Side-chain swaps in a minibinder against a Bacteroidota TPM domain-containing protein

Target sequence: MLSKEQKNTIVKTIQQAESFTSGEIRVYLNRTGSDSPMEKATKTFERLGMTRTQERNGVLIYLCFSRHQIAILGDQGINEKVPAGFWDDIYLLLAEHFKKGDFTEGICKAVLKIGENLSIFYPHREDDVNELSNDVLEE

Starting binder, 90 residues: MKLKEKLSEEEKKEKEEEVRRLLKSARLFMVFNSGGDRSELIRYYQFPSEEAAKEAAELVELVSEDVEAEFVEADGKYFAKIKRESDDLF

Predicted starting complex, target first:
């Protein structure tokens, strides 16, 4: 699985991406996976408080490497703003890097691409307060 | 399905635009799973009501020929589930 140093790199990348936007980005690493990644991602999104963003612009990336599962949750505020094919591009970016074993790089590139898009529509303001925790959650 | 065969080209274009608006307004879950017999790419669009989710699924099937769409209710939430075959992820 990912080392402590690799997870820390992802945390720093999320913080970098969030410095340009008021949107929230979280990564959820699930060791055993789920028979229903959609339900697991939904419950985690709520548990992390991501439904409480003012603009409904949160993104959760759920991953289980052992089951080859990727789930991407884009809340309605971001989904309504992104161009056609944006989520497909994020999925392909993750999948291509994962095929090479470049897990941390793939995750970080996806996070930065999401943050870049969010910054266009939801730019960061100096008085924004980071209200969410657990940039990377592993269970 | 029978409605597909009776739509004019103008009506079909109108329905395609309606579907696009509905899907863009929803929370989206993209799920990729290759742990089974084959890889699947599934999109779940979450709607506030059963009726909205069913309408979205029906409209997607009406205007699209290469996807399967159906209504799904899970944990008191309502989704239009849109599925198509995908390559392996890892």
């Amino acid at each position: 699985m990912l080392s402590k140093e690799q997870k820390n790199t992802i945390v720093k990348t999320i913080q970098q991406a969030e410095s340009f936007t008021s949107g929230e980005i979280r990564v959820y690493l699930n060791r055993t996976g789920s028979d229903s990644p959609m339900e697991k991602a939904t419950k985690t999104f709520e548990r992390l408080g991501m439904t409480r963003t003012q603009e409904r612009n949160g993104v959760l990336i759920y991953l289980c490497f052992s089951r080859h599962q990727i789930a991407i949750l884009g809340d309605q505020g971001i989904n309504e703003k992104v161009p056609a094919g944006f989520w497909d591009d994020i999925y392909l970016l993750l999948a291509e890097h994962f095929k090479k074993g470049d897990f941390t790089e793939g995750i970080c590139k996806a996070v930065l691409k999401i943050g870049e898009n969010l910054s266009i529509f939801y730019p960061h303001r100096e008085d924004d307060v980071n209200e969410l925790s657990n940039d990377v959650l592993e269970e | 399905m029978k409605l597909k065969e009776k739509l004019s080209e103008e009506e079909k274009k109108e329905k395609e635009e309606e579907v696009r608006r509905l899907l863009k307004s929803a929370r989206l879950f993209m799920v990729f799973n290759s742990g089974g017999d084959r890889s699947e790419l599934i999109r779940y669009y979450q709607f506030p009501s059963e009726e909205a989710a069913k309408e979205a699924a029906e409209l997607v099937e009406l205007v699209s020929e290469d996807v399967e769409a159906e209504f799904v209710e899970a944990d008191g939430k309502y989704f239009a589930k849109i599925k198509r075959e995908s390559d392996d992820l890892f």

The site on this TPM domain-containing protein centred on a strand running from His68 to Gly74. The binder laid its first strand antiparallel to it, with backbone hydrogen bonds from binder residues 28, 30, 32 and 34. On one side lay the target's Met38, Thr42, Phe45 and Leu73, near the acidic Glu46 and Asp75. On the other lay its Ile70, Trp87 and Tyr91.

Every structure here was predicted, and every effect came from a computed rating of that interface rather than from measurement. Swaps were made in the binder, and each trial was compared with the parent sequence, meaning the best design up to that point.

In trial 1, F32Y+L89I was predicted to be advantageous. On the binder's pairing strand, Tyr32 kept the old phenylalanine's backbone bond to target Ile70 and its contacts with Ile70 and Tyr91, and also reached His68. Near the binder's C terminus, Ile89 traded target Tyr91 for Ile70, Ala95 and Lys99, while binder Met30 picked up Tyr91. Broader coverage of this face may have helped, but neither swap could be credited alone. Both entered the parent sequence.

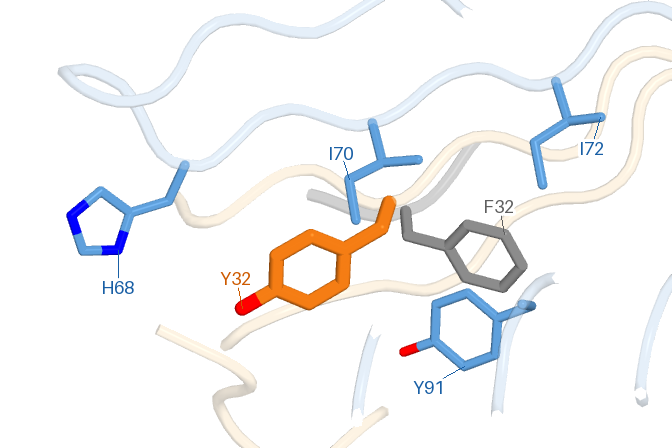
F32Y beside target His68, Ile70 and Tyr91, with the old side chain gray, the new one orange and target residues blue. Each close-up shows one of several predicted models, with close polar atoms joined by dashes; only those that persist from model to model count as bonds in the text.

Trial 2, F29I, was predicted to be advantageous and was carried forward. On the other face of the strand, binder Phe29 had rested against target Met38, Thr42 and Leu73, whereas Ile29 touched only Met38 and Leu73. A lost contact did not explain the gain. Beta-branched residues favor strands, though, and the smaller side chain may have fitted more comfortably.

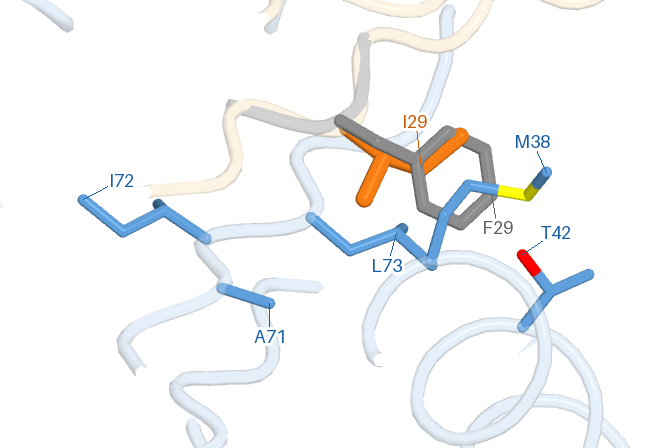
F29I with target Met38, Thr42 and Leu73.

K77Y, in trial 3, was predicted to be damaging. Lys77, on the binder's fourth strand, had lain against target Thr42 and formed a salt bridge with Glu46. Tyrosine touched Thr42, Lys43 and Glu46 and hydrogen bonded to the glutamate, but a neutral hydroxyl was probably a poor substitute for the charge. Binder Tyr32 and Phe90 also lost some contacts.

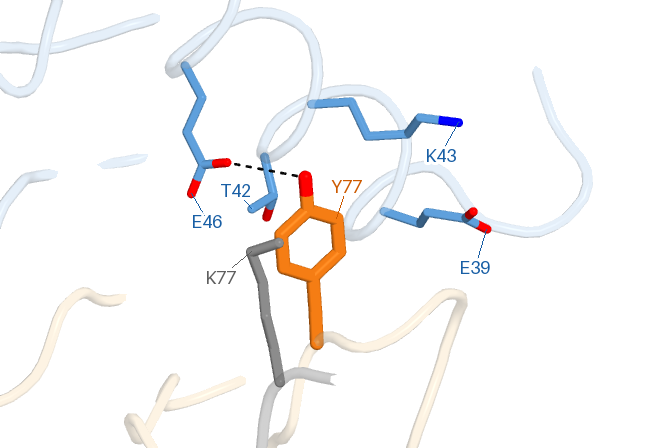
K77Y with target Thr42, Lys43 and Glu46.

The prediction for trial 4, L41F+F79K, was that the pair would be damaging. Phe41, on the binder's second strand, met target Tyr91 as leucine had, and Lys79, on the fourth, still met Met38. The losses came elsewhere, with binder Tyr32 leaving His68, Ala74 leaving Glu39 and Lys77 leaving Thr42. A charge beside the greasy methionine could have been unfavorable, as could extra bulk at 41.

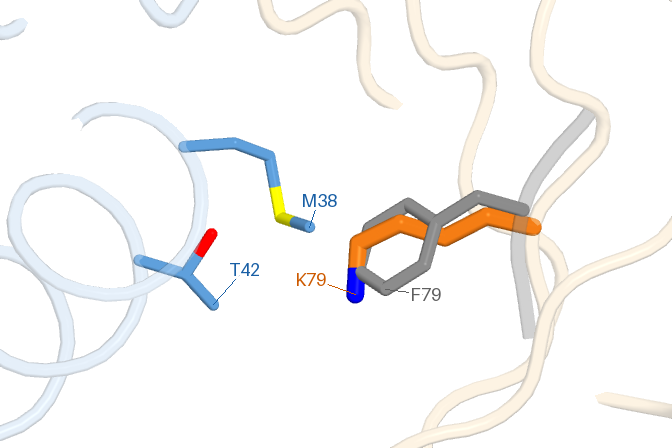
F79K with target Met38 and Thr42.

Trial 5 made the single swap F90I, which was predicted to be tolerated. The binder's terminal phenylalanine had touched target His68, Ile70, Phe98 and Phe103, while isoleucine found no lasting partner. Those hydrophobic contacts looked useful but apparently contributed little, perhaps because a chain end moves easily. Like other swaps that left the rating about level, it was not kept.

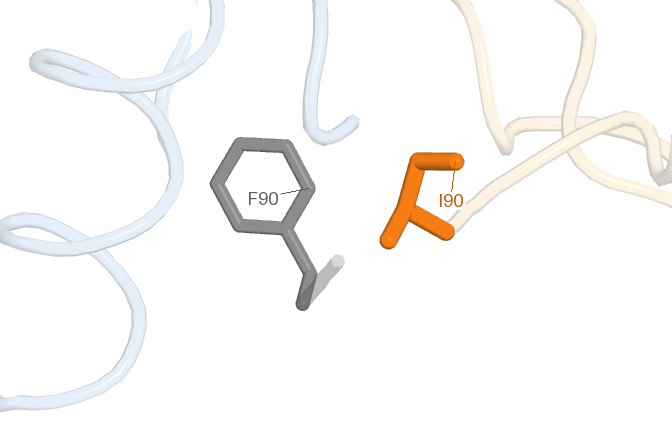
F90I, with the old binder laid onto the new pose and no target residue near enough to draw.

In trial 6, K24H+V31L+F79M was predicted to be damaging. Lys24, in the binder's first helix, had hydrogen bonded to the backbone of target Asn79 and Val82. Histidine lost the Val82 bond and the side-chain contact with Glu80. On the pairing strand, Leu31 kept target Pro37 but lost the Met38 contact that valine had made, while Met79 still touched Met38. Thinner coverage of that methionine was one plausible cause, though no swap was isolated.

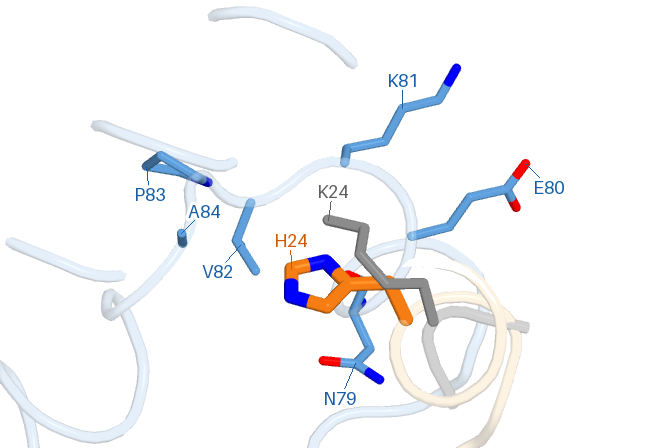
K24H with target Asn79, Glu80 and Val82.

D75Q+F79M+F90V was predicted to be tolerated in trial 7. In a binder loop, Gln75 touched target Glu39 where aspartate had touched Lys43. Val90 exchanged the phenylalanine's partners for target Lys99, and binder Lys77 slipped off Thr42. Met79 again stayed on Met38, suggesting that another hydrophobic residue could serve there and that the previous loss owed more to position 24 or 31.

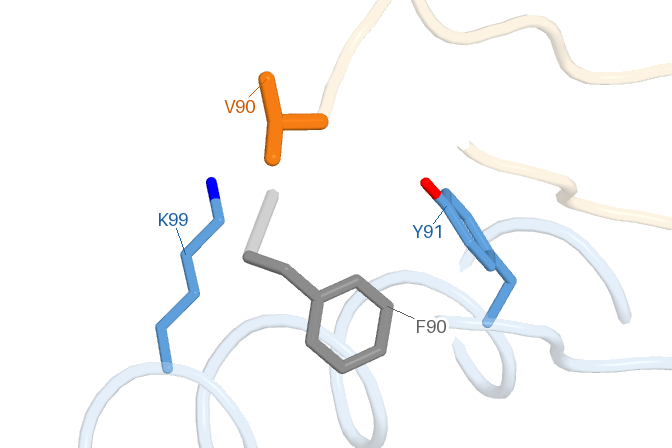
F90V with target Tyr91 and Lys99, the old binder laid onto the new pose.

Trial 8, K77M, was predicted to be damaging. Methionine resembles lysine in length and flexibility, and it lay against target Thr42 and Lys43, but it could not form the salt bridge with Glu46. Binder Phe90 also lost contacts, though trial 5 had made those look dispensable. With both tyrosine and methionine falling short, the positive charge seemed to be what mattered at 77.

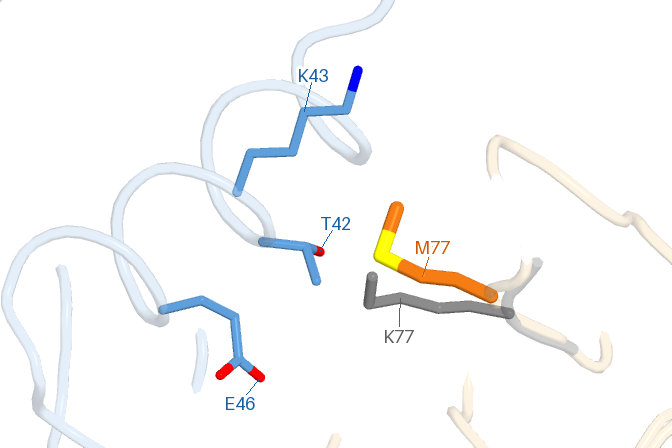
K77M with target Thr42, Lys43 and Glu46.

For trial 9, L23Q+R27H+F90S was predicted to be severely damaging. Arg27, at the start of the binder's pairing strand, had lain across target Phe45 and Leu73 and formed a salt bridge with Asp75. His27 touched Gly74 and hydrogen bonded to Asp75, but gave up the salt bridge and both hydrophobic partners. In the binder's helix, Gln23 lost leucine's backbone bond to target Asn79, and Ser90 at the tail had no stable contact. Backbone bonds from binder Lys24 to Glu80 and Ser34 to His68 also disappeared, suggesting that the interface had loosened at both ends of the strand.

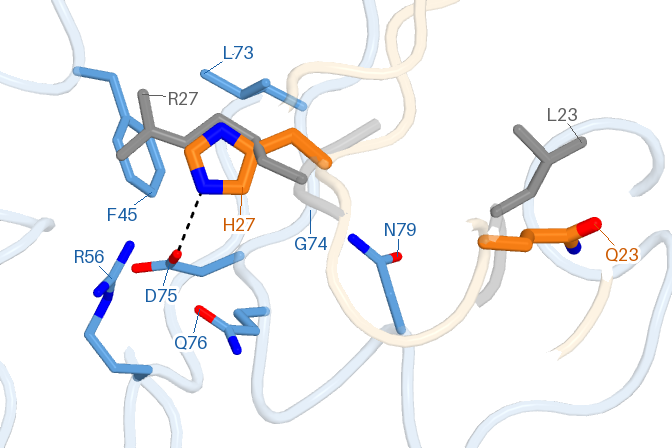
R27H and L23Q with target Phe45, Leu73, Asp75 and Asn79.

K24R+Y32Q, in trial 10, was predicted to be tolerated. Binder Arg24 kept target Glu80 and the bond to Val82, but not the bond to Asn79. Gln32 retained the backbone pairing with target Ile70 and the contact with Tyr91, while losing side-chain contact with His68 and Ile70. The bond from binder Ser34 to His68 went too. That these losses cost so little suggested latitude at both swapped positions.

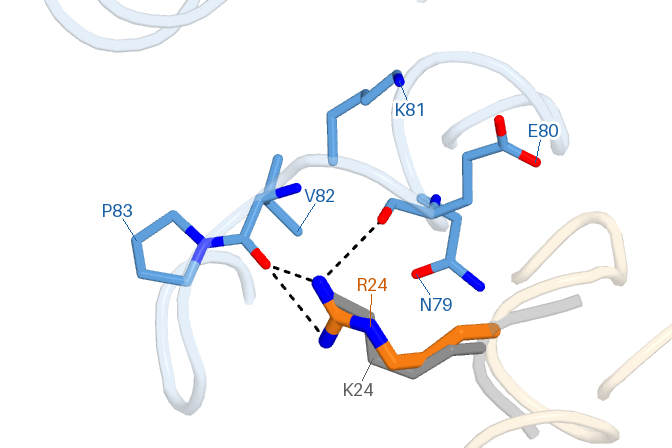
K24R with target Asn79, Glu80 and Val82.

Trial 11 changed that strand position alone, and Y32I was predicted to be tolerated. Binder Ile32 no longer reached target His68 but kept the backbone bond and still touched Ile70 and Tyr91. The binder's tail gained contacts, including a salt bridge from its Asp87 to target Lys99. An aromatic ring appeared optional at 32, where every residue tried had preserved the strand pairing and the Tyr91 contact.

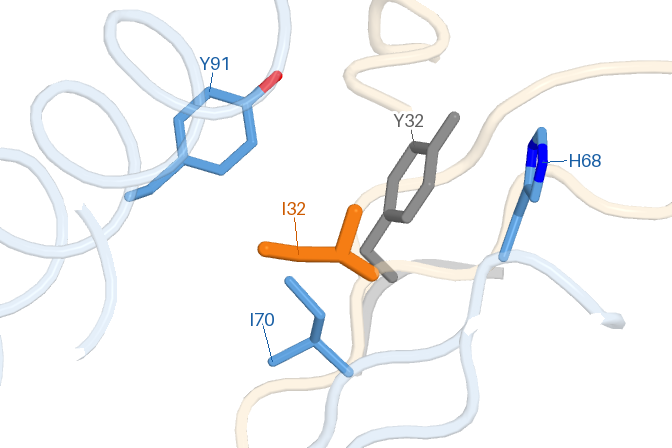
Y32I with target His68, Ile70 and Tyr91.

On its own, R27H was predicted to be damaging in trial 12. Histidine touched target Leu73 and Asp75 and bonded to the Gly74 backbone, but lost Phe45 and the salt bridge. Binder Leu23 and Lys24 also lost their backbone bonds to target Asn79 and Glu80. Arginine's reach and charge evidently suited this spot, despite the target's like-charged Arg56 nearby. The drop was smaller than in trial 9, so the other swaps there had probably added to the harm.

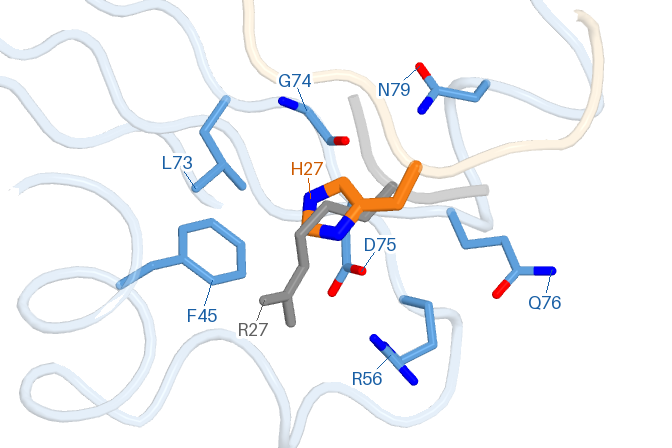
R27H with target Phe45, Arg56, Leu73 and Asp75.

In trial 13, the combination K24L+L28Y+S86N was predicted to be tolerated. Binder Leu24 still touched target Glu80 but made none of lysine's hydrogen bonds. On the strand, Tyr28 kept leucine's backbone bond to target Gly74 and its contact with Trp87, and added Asn79. Asn86, in the binder's last helix, lost serine's bond to target Tyr91. Either the lost bonds were worth little or the tyrosine made up for them.

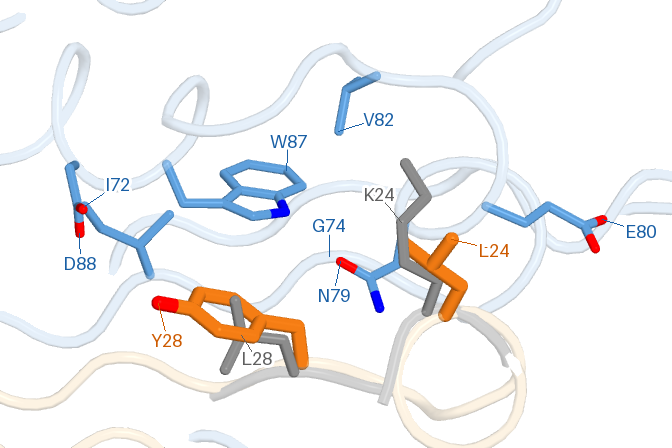
L28Y and K24L with target Gly74, Asn79, Glu80 and Trp87.

Trial 14, L28V+Y44W+F90L, was predicted to be advantageous. Binder Val28 held the backbone bond to target Gly74 and nestled against Gly74, Asn79 and Trp87, where leucine's side chain had met only Trp87. Trp44, on the binder's second strand, lay against target Met38 as tyrosine had, and Leu90 gave up the phenylalanine's contacts. A compact strand-former at 28 and a broader ring beside Met38 were both plausible contributors, but were not tested separately. All three swaps joined the parent sequence.

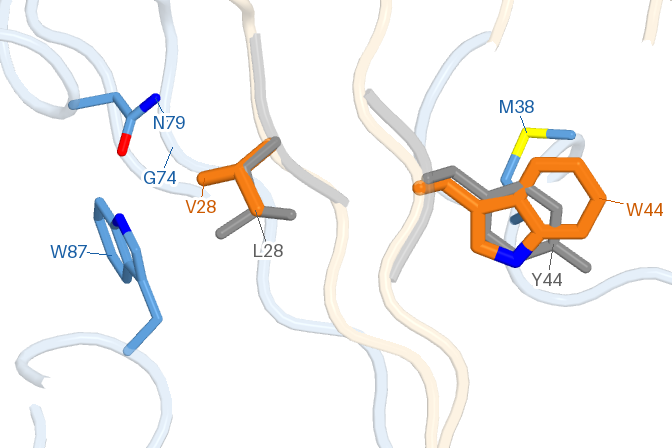
L28V and Y44W with target Met38, Gly74, Asn79 and Trp87.

K24L+V28R+W44M was predicted to be severely damaging in trial 15. Binder Leu24 again lost lysine's hydrogen bonds, and Met44 stayed on target Met38, but the pose shifted. Arg28 left Trp87 and took over the target partners of binder Arg27, namely Phe45, Leu73, Glu46 and Asp75, while binder Ile29 now paired with Gly74. The strand seemed to have slipped by one residue. Since K24L had been tolerated in another combination, the arginine was the likeliest cause, though it was not isolated.

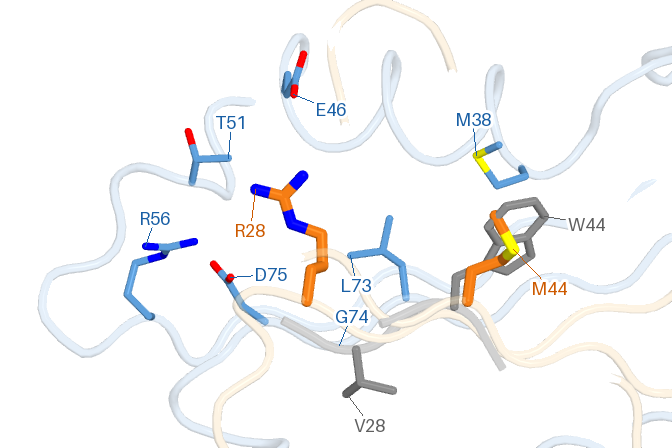
V28R and W44M with target Met38, Glu46, Leu73 and Asp75, the old binder laid onto the new pose.

In trial 16, R27A+S34V was predicted to be damaging. In this parent sequence, binder Arg27 formed salt bridges with both target Glu46 and Asp75. Alanine merely touched Asp75, abandoning those bridges along with Phe45 and Leu73. At the strand's far end, Val34 kept its backbone bond to target His68 but lost serine's side-chain contact, and binder Asn33 let go of Gln69. The result fitted the earlier evidence for arginine at 27, although S34V may have shared the blame.

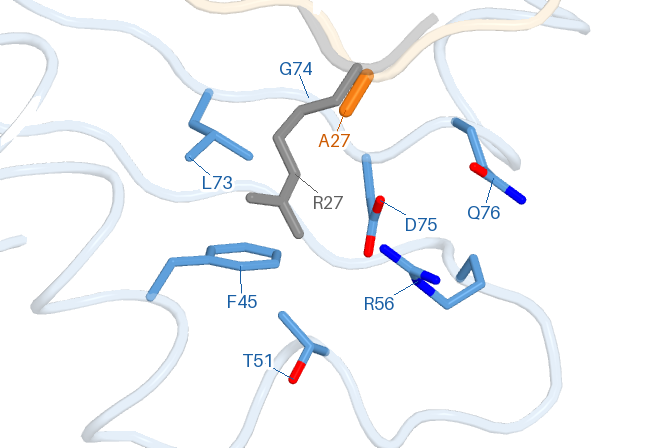
R27A with target Phe45, Leu73 and Asp75.

N33E, in trial 17, was predicted to be tolerated. On the pairing strand, glutamate preserved asparagine's hydrogen bond to target Gln69 and also reached Pro37, while binder Met30 lost Tyr91 and Tyr32 lost His68. Either polar side chain seemed able to partner the glutamine, and the swap was not kept.

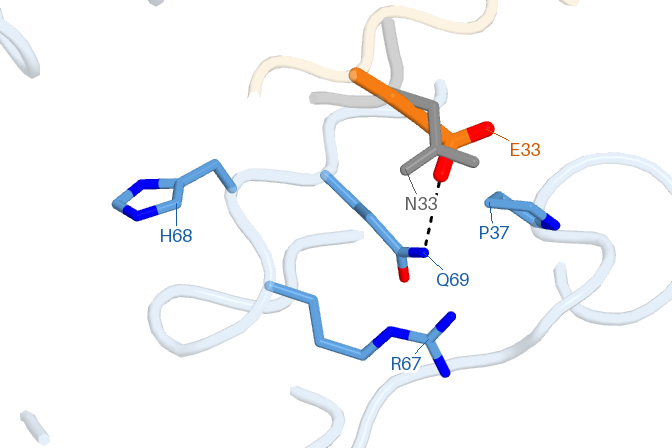
N33E with target Pro37, His68 and Gln69.

The best design was the one from trial 14, carrying L28V+F29I+F32Y+Y44W+L89I+F90L. It was predicted to be far better than the starting binder, with a confidently modelled interface.

Final sequence: MKLKEKLSEEEKKEKEEEVRRLLKSARVIMVYNSGGDRSELIRWYQFPSEEAAKEAAELVELVSEDVEAEFVEADGKYFAKIKRESDDIL

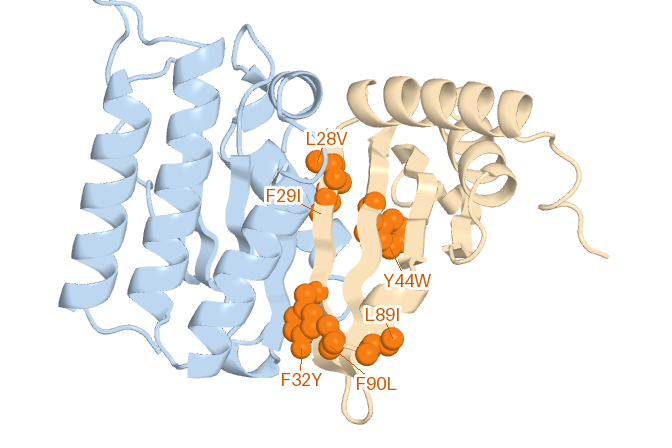
The final complex, with the target pale blue, the binder pale orange and side chains that differ from the start as orange spheres.

Overall, the predictions favored a binder strand held in register along target His68 to Gly74, with compact hydrophobic residues at its front end. Isoleucine at binder position 29 suited target Met38 and Leu73, and valine at 28 beside Trp87 was part of an advantageous combination. The best design also covered target Met38 with Val31, Trp44 and Phe79, and Tyr91 with Met30, Tyr32 and Leu41.

The clearest preference was for long, positive side chains at binder positions 27 and 77: arginine lying over target Phe45 and Leu73 to reach Asp75 and Glu46, and lysine pairing with Glu46. Positions 32, 33 and 90 were more forgiving. The predictions argued against removing either positive charge and, less certainly, against arginine at 28, lysine at 79 or leucine at 31.